# Editing a minibinder against the SEC7 domain of yeast ARF guanine-nucleotide exchange factor 1

Target (Saccharomyces cerevisiae): FNEKAKKGIQMLIEKGFIDSDSNRDIASFLFLNNGRLNKKTIGLLLCDPKKTSLLKEFIDLFDFKGLRVDEAIRILLTKFRLPGESQQIERIVEAFSSKYSADQSNDKVELEDKKAGKNGSESMTEDDIIHVQPDADSVFVLSYSIIMLNTDSHN

Starting binder and first reference: SEEEERRLRALFEILMRRIEEARRRAGSDRAVLRFLDQLERFARKRFPIALREGPTARLEEAERELDAILDDYRREAQ

Structure prediction before any mutation:
């Protein structure tokens, strides 16, 4: 079924709508037109191990800043359908977790639940501006656990 | 079904492998290590339930447990 997606993309290249040499252009097309495309075919295309650059470019189009992990997963899955195989899911969640973690790196940590300097904590005592980045491995493990809970609901 | 069981086992095996890899990379980071221990315990508790009763069984309880684990992690990481 990669063949239907490949033929569709090939036809768009031949008609001049997208640049055949640009994974960014292909990713942008998939991202903007997923409502008119077969979402299952998009998922299979993105999980292709020969298309790591396409997956990265596609995931980079999202903005996960300020979202909970479960909210970000829900938004991600509006654009395509996860494949059924565990290793294919792993590849997509790996790309997601890296992007999610990077998107939080410039977020200001809310410190109103902690009083600066009163707790004796050296890590939180001196500035209101603390950049806390969720570890990508932790995000992966949490995200995969969420997907493990919901695998049958997304057939 | 047997196919559903096989898929669930494969998901569990990948989750366990990734937890162990994350544990090795965490080194001595106590907040991350505690979070990974909680997730492993959650997954080891959840997996038999999903096999026996189906992958959506007791879903609200499982979601509350994951939310609690995430909340603990966010508090310790700050």
């Amino acid at each position: 079924f990669n063949e239907k997606a490949k033929k569709g993309i090939q036809m768009l290249i031949e008609k001049g709508f997208i640049d055949s040499d640009s994974n960014r252009d292909i990713a942008s097309f998939l991202f903007l037109n997923n409502g008119r495309l077969n979402k299952k075919t998009i998922g299979l295309l993105l999980c292709d191990p020969k298309k790591t650059s396409l997956l990265k470019e596609f995931i980079d189009l999202f903005d996960f800043k300020g979202l909970r992990v479960d909210e970000a997963i829900r938004i991600l899955l509006t654009k395509f359908r996860l494949p059924g195989e565990s290793q294919q899911i792993e590849r997509i969640v790996e790309a997601f977790s890296s992007k999610y973690s990077a998107d939080q790196s410039n977020d200001k940590v809310e410190l109103e639940d902690k009083k600066a300097g009163k707790n004796g904590s050296e890590s939180m005592t001196e500035d209101d501006i603390i950049h806390v980045q969720p570890d990508a491995d932790s995000v992966f493990v949490l995200s995969y656990s969420i997907i493990m809970l919901n695998t049958d609901s997304h057939n | 079904s047997e196919e559903e069981e096989r898929r669930l086992r494969a998901l569990f095996e990948i989750l366990m492998r990734r937890i162990e890899e994350a544990r090795r990379r965490a080194g001595s980071d106590r907040a991350v290590l505690r979070f990974l221990d909680q997730l492993e315990r959650f997954a080891r508790k959840r997996f038999p339930i999903a096999l026996r009763e189906g992958p959506t069984a007791r879903l609200e309880e499982a979601e509350r447990e994951l939310d609690a684990i995430l909340d603990d992690y966010r508090r310790e990481a700050q």

All structures and binding changes here are computed predictions, not measurements.

## Variant 1

Binder I14 lies against target S86, Q87, E90 and Y144; binder A77 has no stable contact. What do I to L at position 14 and A to L at position 77 do to binding?

They greatly impair predicted binding, and no reliable pose emerges. Isoleucine's shape may matter, though neither edit is isolated.

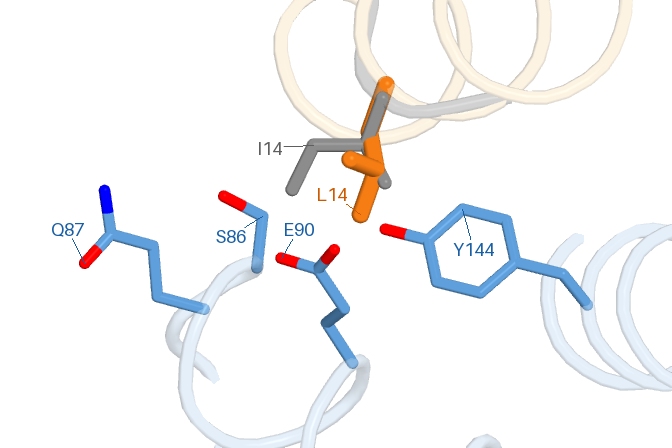
I to L at position 14 (old side chain gray, new orange), with target S86, Q87, E90 and Y144 (blue). The close-ups each come from a single predicted structure, whose polar contacts are dashed; the text follows the consensus of the predictions, so the two can differ.

## Variant 2

Binder L15 and I19 touch target V141, with L15 also reaching Y144. Binder R7 grazes target G84, and binder R74 sits near like-charged target R68. Is binding worse with R to H at position 7, L to T at 15, I to Y at 19 and R to Q at 74?

Yes, it is predicted to be far worse, with no dependable pose. Polar threonine and bulky tyrosine probably suit this hydrophobic patch poorly.

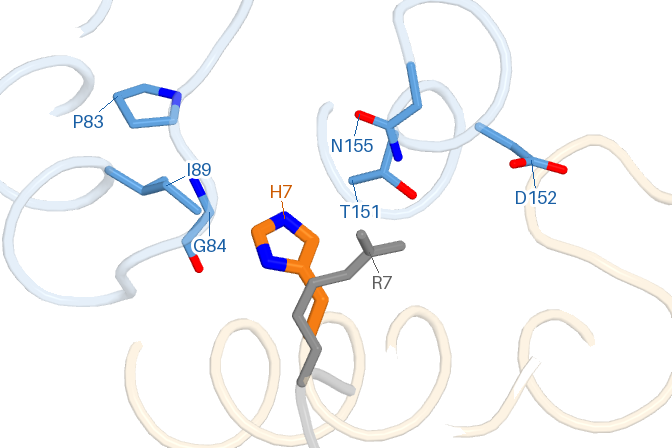
R to H at position 7, with target G84, I89 and T151.

## Variant 3

Binder L39 touches target V141; binder D67 forms a salt bridge with target R68. Do L to M at position 39 and D to N at 67 enhance affinity?

Yes, predicted affinity rises, making this the reference. M39 keeps its contact, the bridge disappears, and binder L15 gains target M148. Subtle repacking may explain the gain.

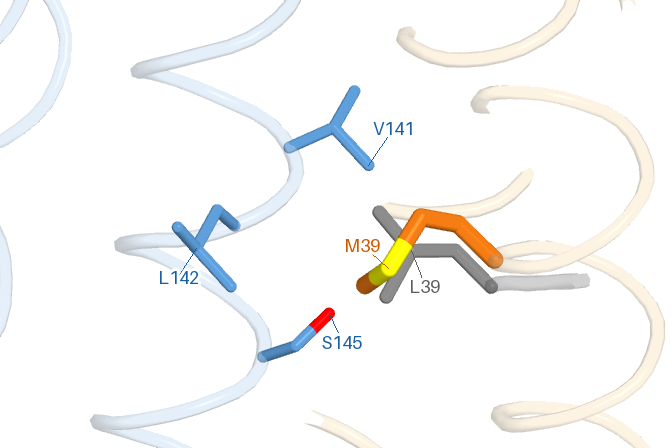
L to M at position 39, with target V141, L142 and S145.

## Variant 4

Binder F42 rests on target L149; binder P55 grazes target L149 and T151. Are F to M at position 42 and P to Y at 55 a good or bad idea?

Neither: modelled binding holds steady, so the reference stays. Y55 hydrogen-bonds along the target backbone from I147 to T151, perhaps offset by contacts lost at binder R7 and R46.

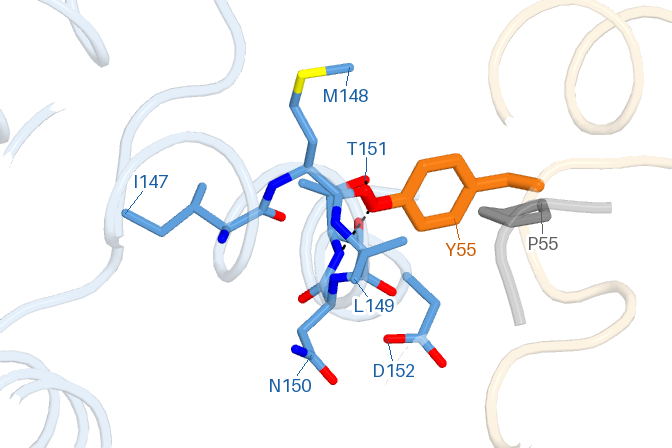
P to Y at position 55, with target I147 through D152.

## Variant 5

Binder R7, M39 and R46 contact target G84, V141 and L149 respectively; binder N67 is unengaged. Will R to Q at position 7, M to L at 39, R to Q at 46 and N to D at 67 reinforce the interaction?

No, they are expected to undermine it. Although Q7 reaches target H154 and D67 bridges to target R68 again, undoing variant 3 may cost more.

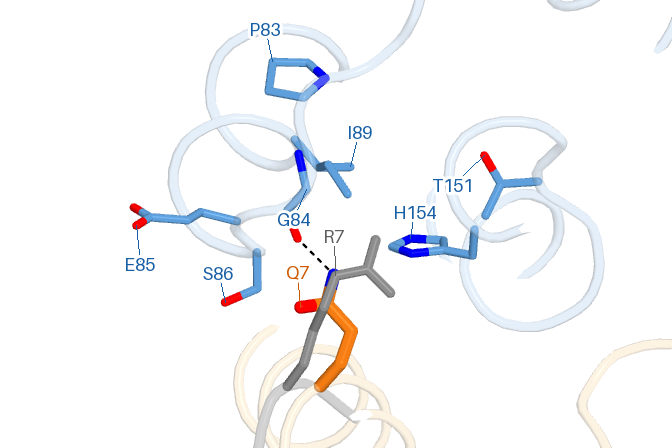
R to Q at position 7, with target G84 and H154.

## Variant 6

Binder I14 touches target S86, Q87, E90 and Y144; binder R18 bridges to target E90 and E94 and touches F140. Would I to V at position 14 with R to Q at 18 bind better or worse?

Far worse, by prediction. V14 loses target S86 and Q87, and Q18 trades both salt bridges for a hydrogen bond to target E90. Either loss could be responsible.

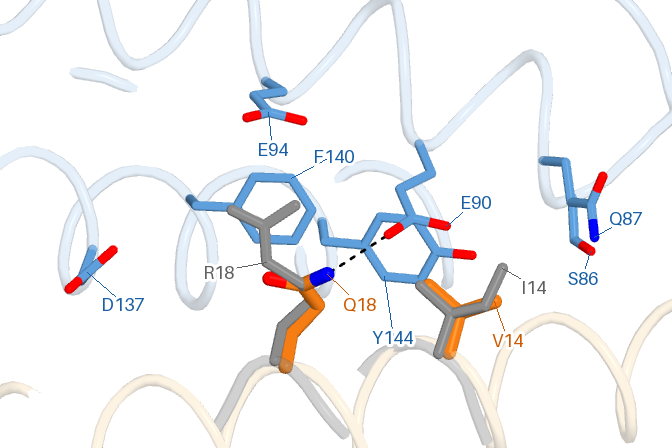
I to V at position 14 and R to Q at 18, with target S86, Q87, E90 and E94.

## Variant 7

Binder F42 and A62 touch target L149, binder A77 grazes target V132, and binder Q78 is unengaged. How do F to G at position 42, A to I at 62, A to S at 77 and Q to H at 78 affect binding?

They impair computed binding. I62 adds target I146 and H78 reaches target D127, I130 and H131, but G42 loses contact. Glycine may also loosen the binder's second helix.

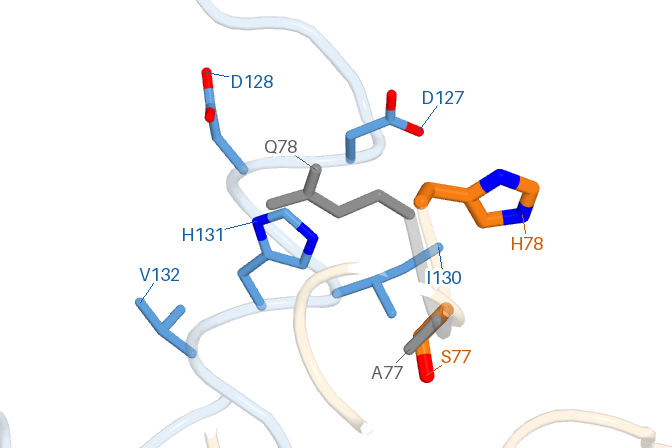
Q to H at position 78 and A to S at 77, with target D127, I130 and H131.

## Variant 8

Binder R7 hydrogen-bonds to target G84's backbone, binder L70 touches target L142, binder E63 grazes target L149, and binder A43 is unengaged. Is binding worse with R to H at position 7, A to N at 43, E to L at 63 and L to M at 70?

No, it is predicted to be slightly better, and this becomes the reference. Those contacts persist, while N43 hydrogen-bonds to target S145 and binder M39 gains target L142. Small contributions may add up.

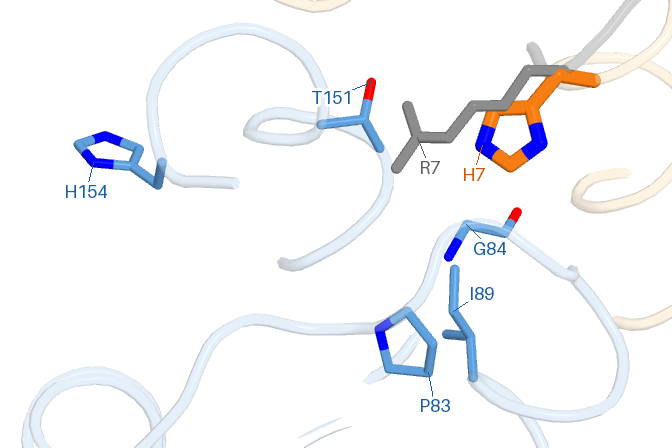
R to H at position 7, with target G84 and H154.

## Variant 9

Binder V32 skims target D135 and S138; binder L59 rests on target L149. Do V to M at position 32 and L to G at 59 enhance affinity?

Yes, modelled affinity rises slightly, and both edits join the reference. Longer M32 settles against target D135 and S138, and binder L63 gains target I146, plausibly outweighing G59's reduced contact.

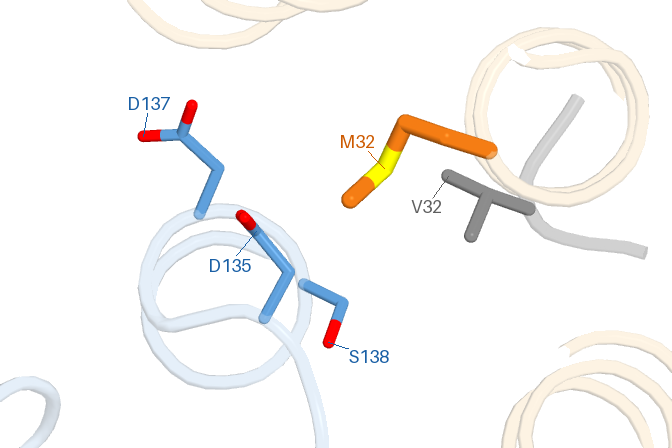
V to M at position 32, with target D135, D137 and S138.

## Variant 10

Binder R46 and A62 both touch target L149. Are R to E at position 46 and A to V at 62 a good or bad idea?

Neither: predicted binding holds, as does the reference. Both new residues keep that contact, suggesting that charge matters little at 46.

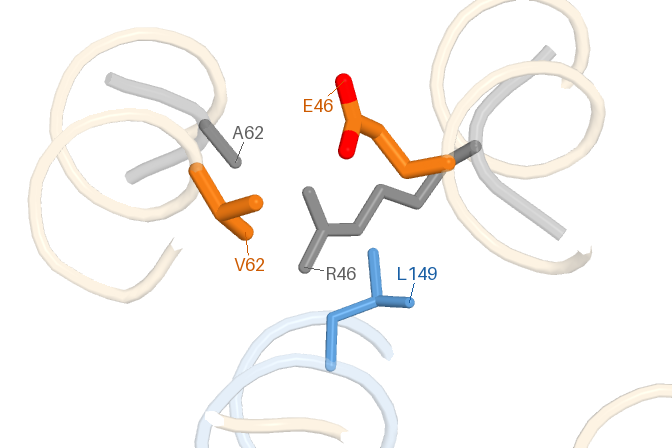
R to E at position 46 and A to V at 62, with target L149.

## Variant 11

Binder H7 hydrogen-bonds to target G84's backbone; binder D29 sits unengaged in a loop. Will H to Q at position 7 and D to N at 29 reinforce the interaction?

No, little change is expected, and the reference stays. Q7 merely brushes target G84, so that bond seems dispensable.

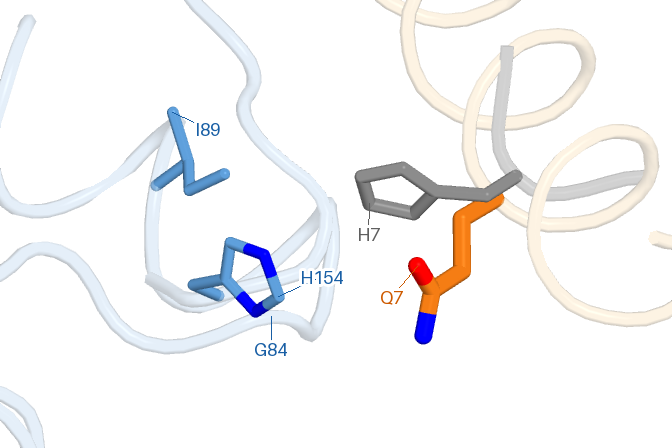
H to Q at position 7, with target G84, I89 and H154.

## Variant 12

Binder F35 touches target S138 and V141; binder P55 touches target T151. Would F to Y at position 35 with P to Y at 55 bind better or worse?

About the same, by prediction, so neither is kept. Y35 hydrogen-bonds to the target backbone at S138 and L142, while Y55 only grazes target D152. Lost packing may cancel the new bonds.

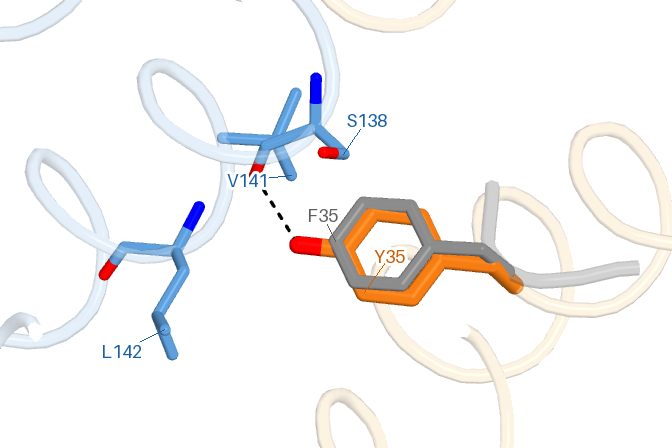
F to Y at position 35, with target S138, V141 and L142.

## Variant 13

Binder R25 bridges to target D137; binder M70 touches target P134, S138 and L142. What do R to Y at position 25 and M to H at 70 do to binding?

They have little computed effect, and the reference stays. Y25 loses the bridge, while H70 hydrogen-bonds to target S138, possibly compensating.

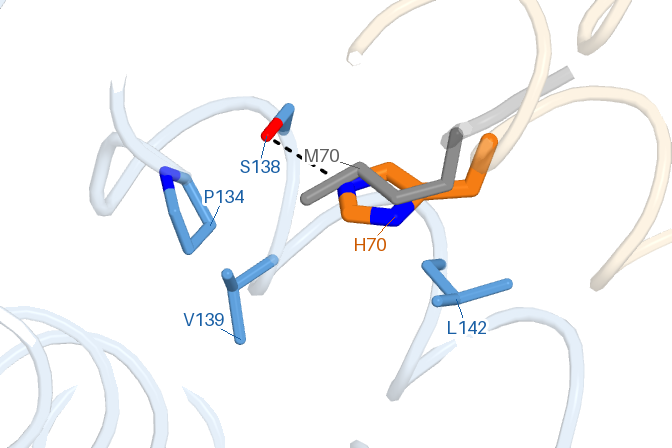
M to H at position 70, with target P134, S138 and L142.

## Variant 14

Binder M39 touches target V141 and L142; binder N43 hydrogen-bonds to target S145. Is binding worse with M to N at position 39 and N to A at 43?

No, predicted binding is comparable, and the reference stands. Only the contact with target V141 survives, suggesting that neither old side chain is essential.

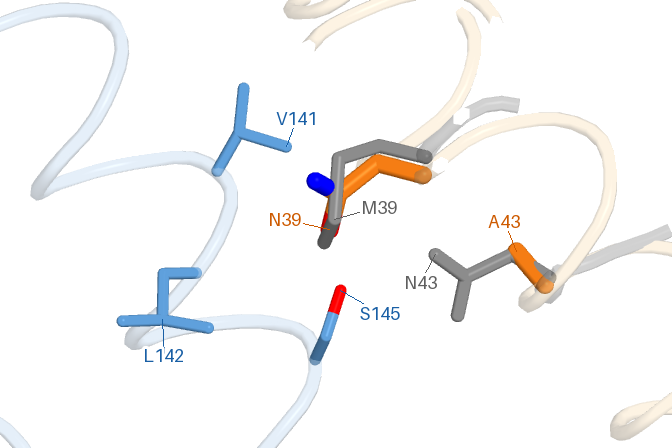
M to N at position 39 and N to A at 43, with target V141, L142 and S145.

## Variant 15

Binder H7 bonds to target G84, binder L15 touches target V141, Y144 and M148, binder M32 touches target D135 and S138, and binder N67 grazes target R68 and D70. Do H to R at position 7, L to I at 15, M to L at 32 and N to I at 67 enhance affinity?

No, modelled affinity diminishes slightly. I15 keeps its partners, but L32 scarcely reaches its own, and binder L11 and F12 lose target Y144 and M148 respectively. Looser packing is a plausible cause.

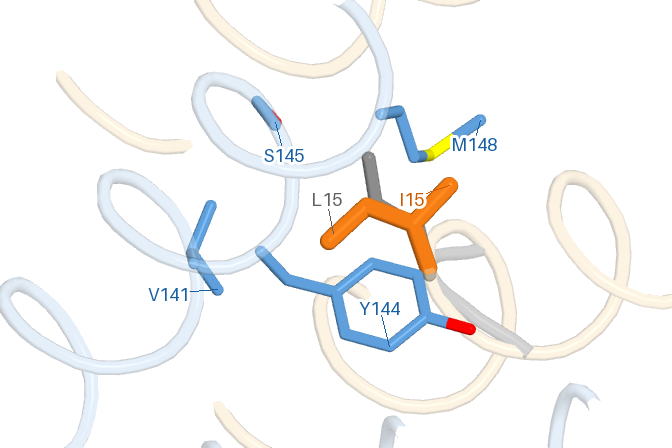
L to I at position 15, with target V141, Y144 and M148.

## Variant 16

Binder I19 touches target V141, binder A22 and R25 meet target D137, and binder L66 covers target L142, S145, I146 and L149. Are I to E at position 19, A to H at 22, R to N at 25 and L to N at 66 a good or bad idea?

A bad one for predicted binding, which drops. H22 hydrogen-bonds to target D137, but N25 loses the salt bridge, N66 keeps only target L142, and E19 puts charge against target V141. Polar groups on hydrophobic surface probably hurt.

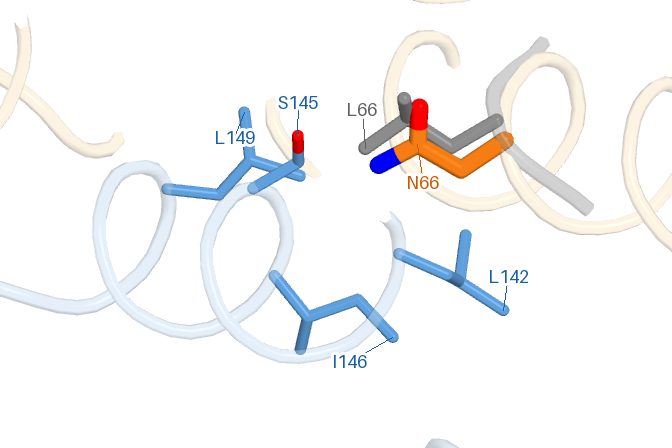
L to N at position 66, with target L142, S145, I146 and L149.

## Variant 17

Binder A10 grazes target S86, binder T56 grazes target L149 and N150, binder A62 touches target L149, and binder F42 is now unengaged. Will A to S at position 10, F to A at 42, T to G at 56 and A to V at 62 reinforce the interaction?

No, it is expected to stay much the same. S10 hydrogen-bonds to target S86 and G56 to target L149's backbone, perhaps balanced by packing lost elsewhere.

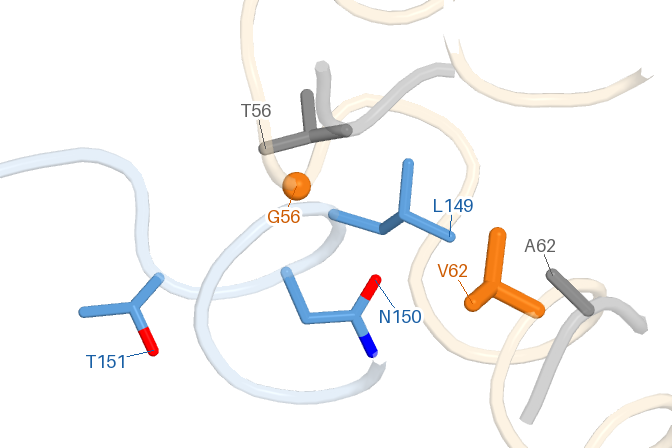
T to G at position 56 and A to V at 62, with target L149, N150 and T151.

## What this target wants

The best design is variant 9, which also carries the edits of variants 3 and 8 and is predicted to bind far better than the start.

Final binder: SEEEERHLRALFEILMRRIEEARRRAGSDRAMLRFLDQMERFNRKRFPIALREGPTARGEEALRELNAIMDDYRREAQ

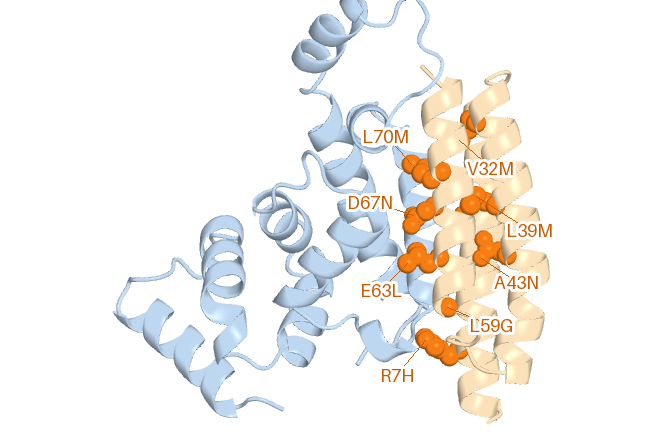
The final complex, with the target pale blue, the binder pale orange and side chains differing from the start as orange spheres.

The predictions favor hydrophobic binder residues, notably L11, L15, I19 and L66, against the target helix from V141 to L149. They also favor isoleucine at 14 beside target S86 and Q87, and arginine at 18 facing target E90 and E94. Methionine at 32 may add a little. Because edits always come in groups, these preferences are inferences.

Binder positions 7, 25, 39, 43, 46 and 55 appear more tolerant, and extra hydrogen bonds do not reliably help. The predictions argue against reshaping 14, neutralizing 18, placing glycine at 42, or putting polar side chains at 15, 19 and 66.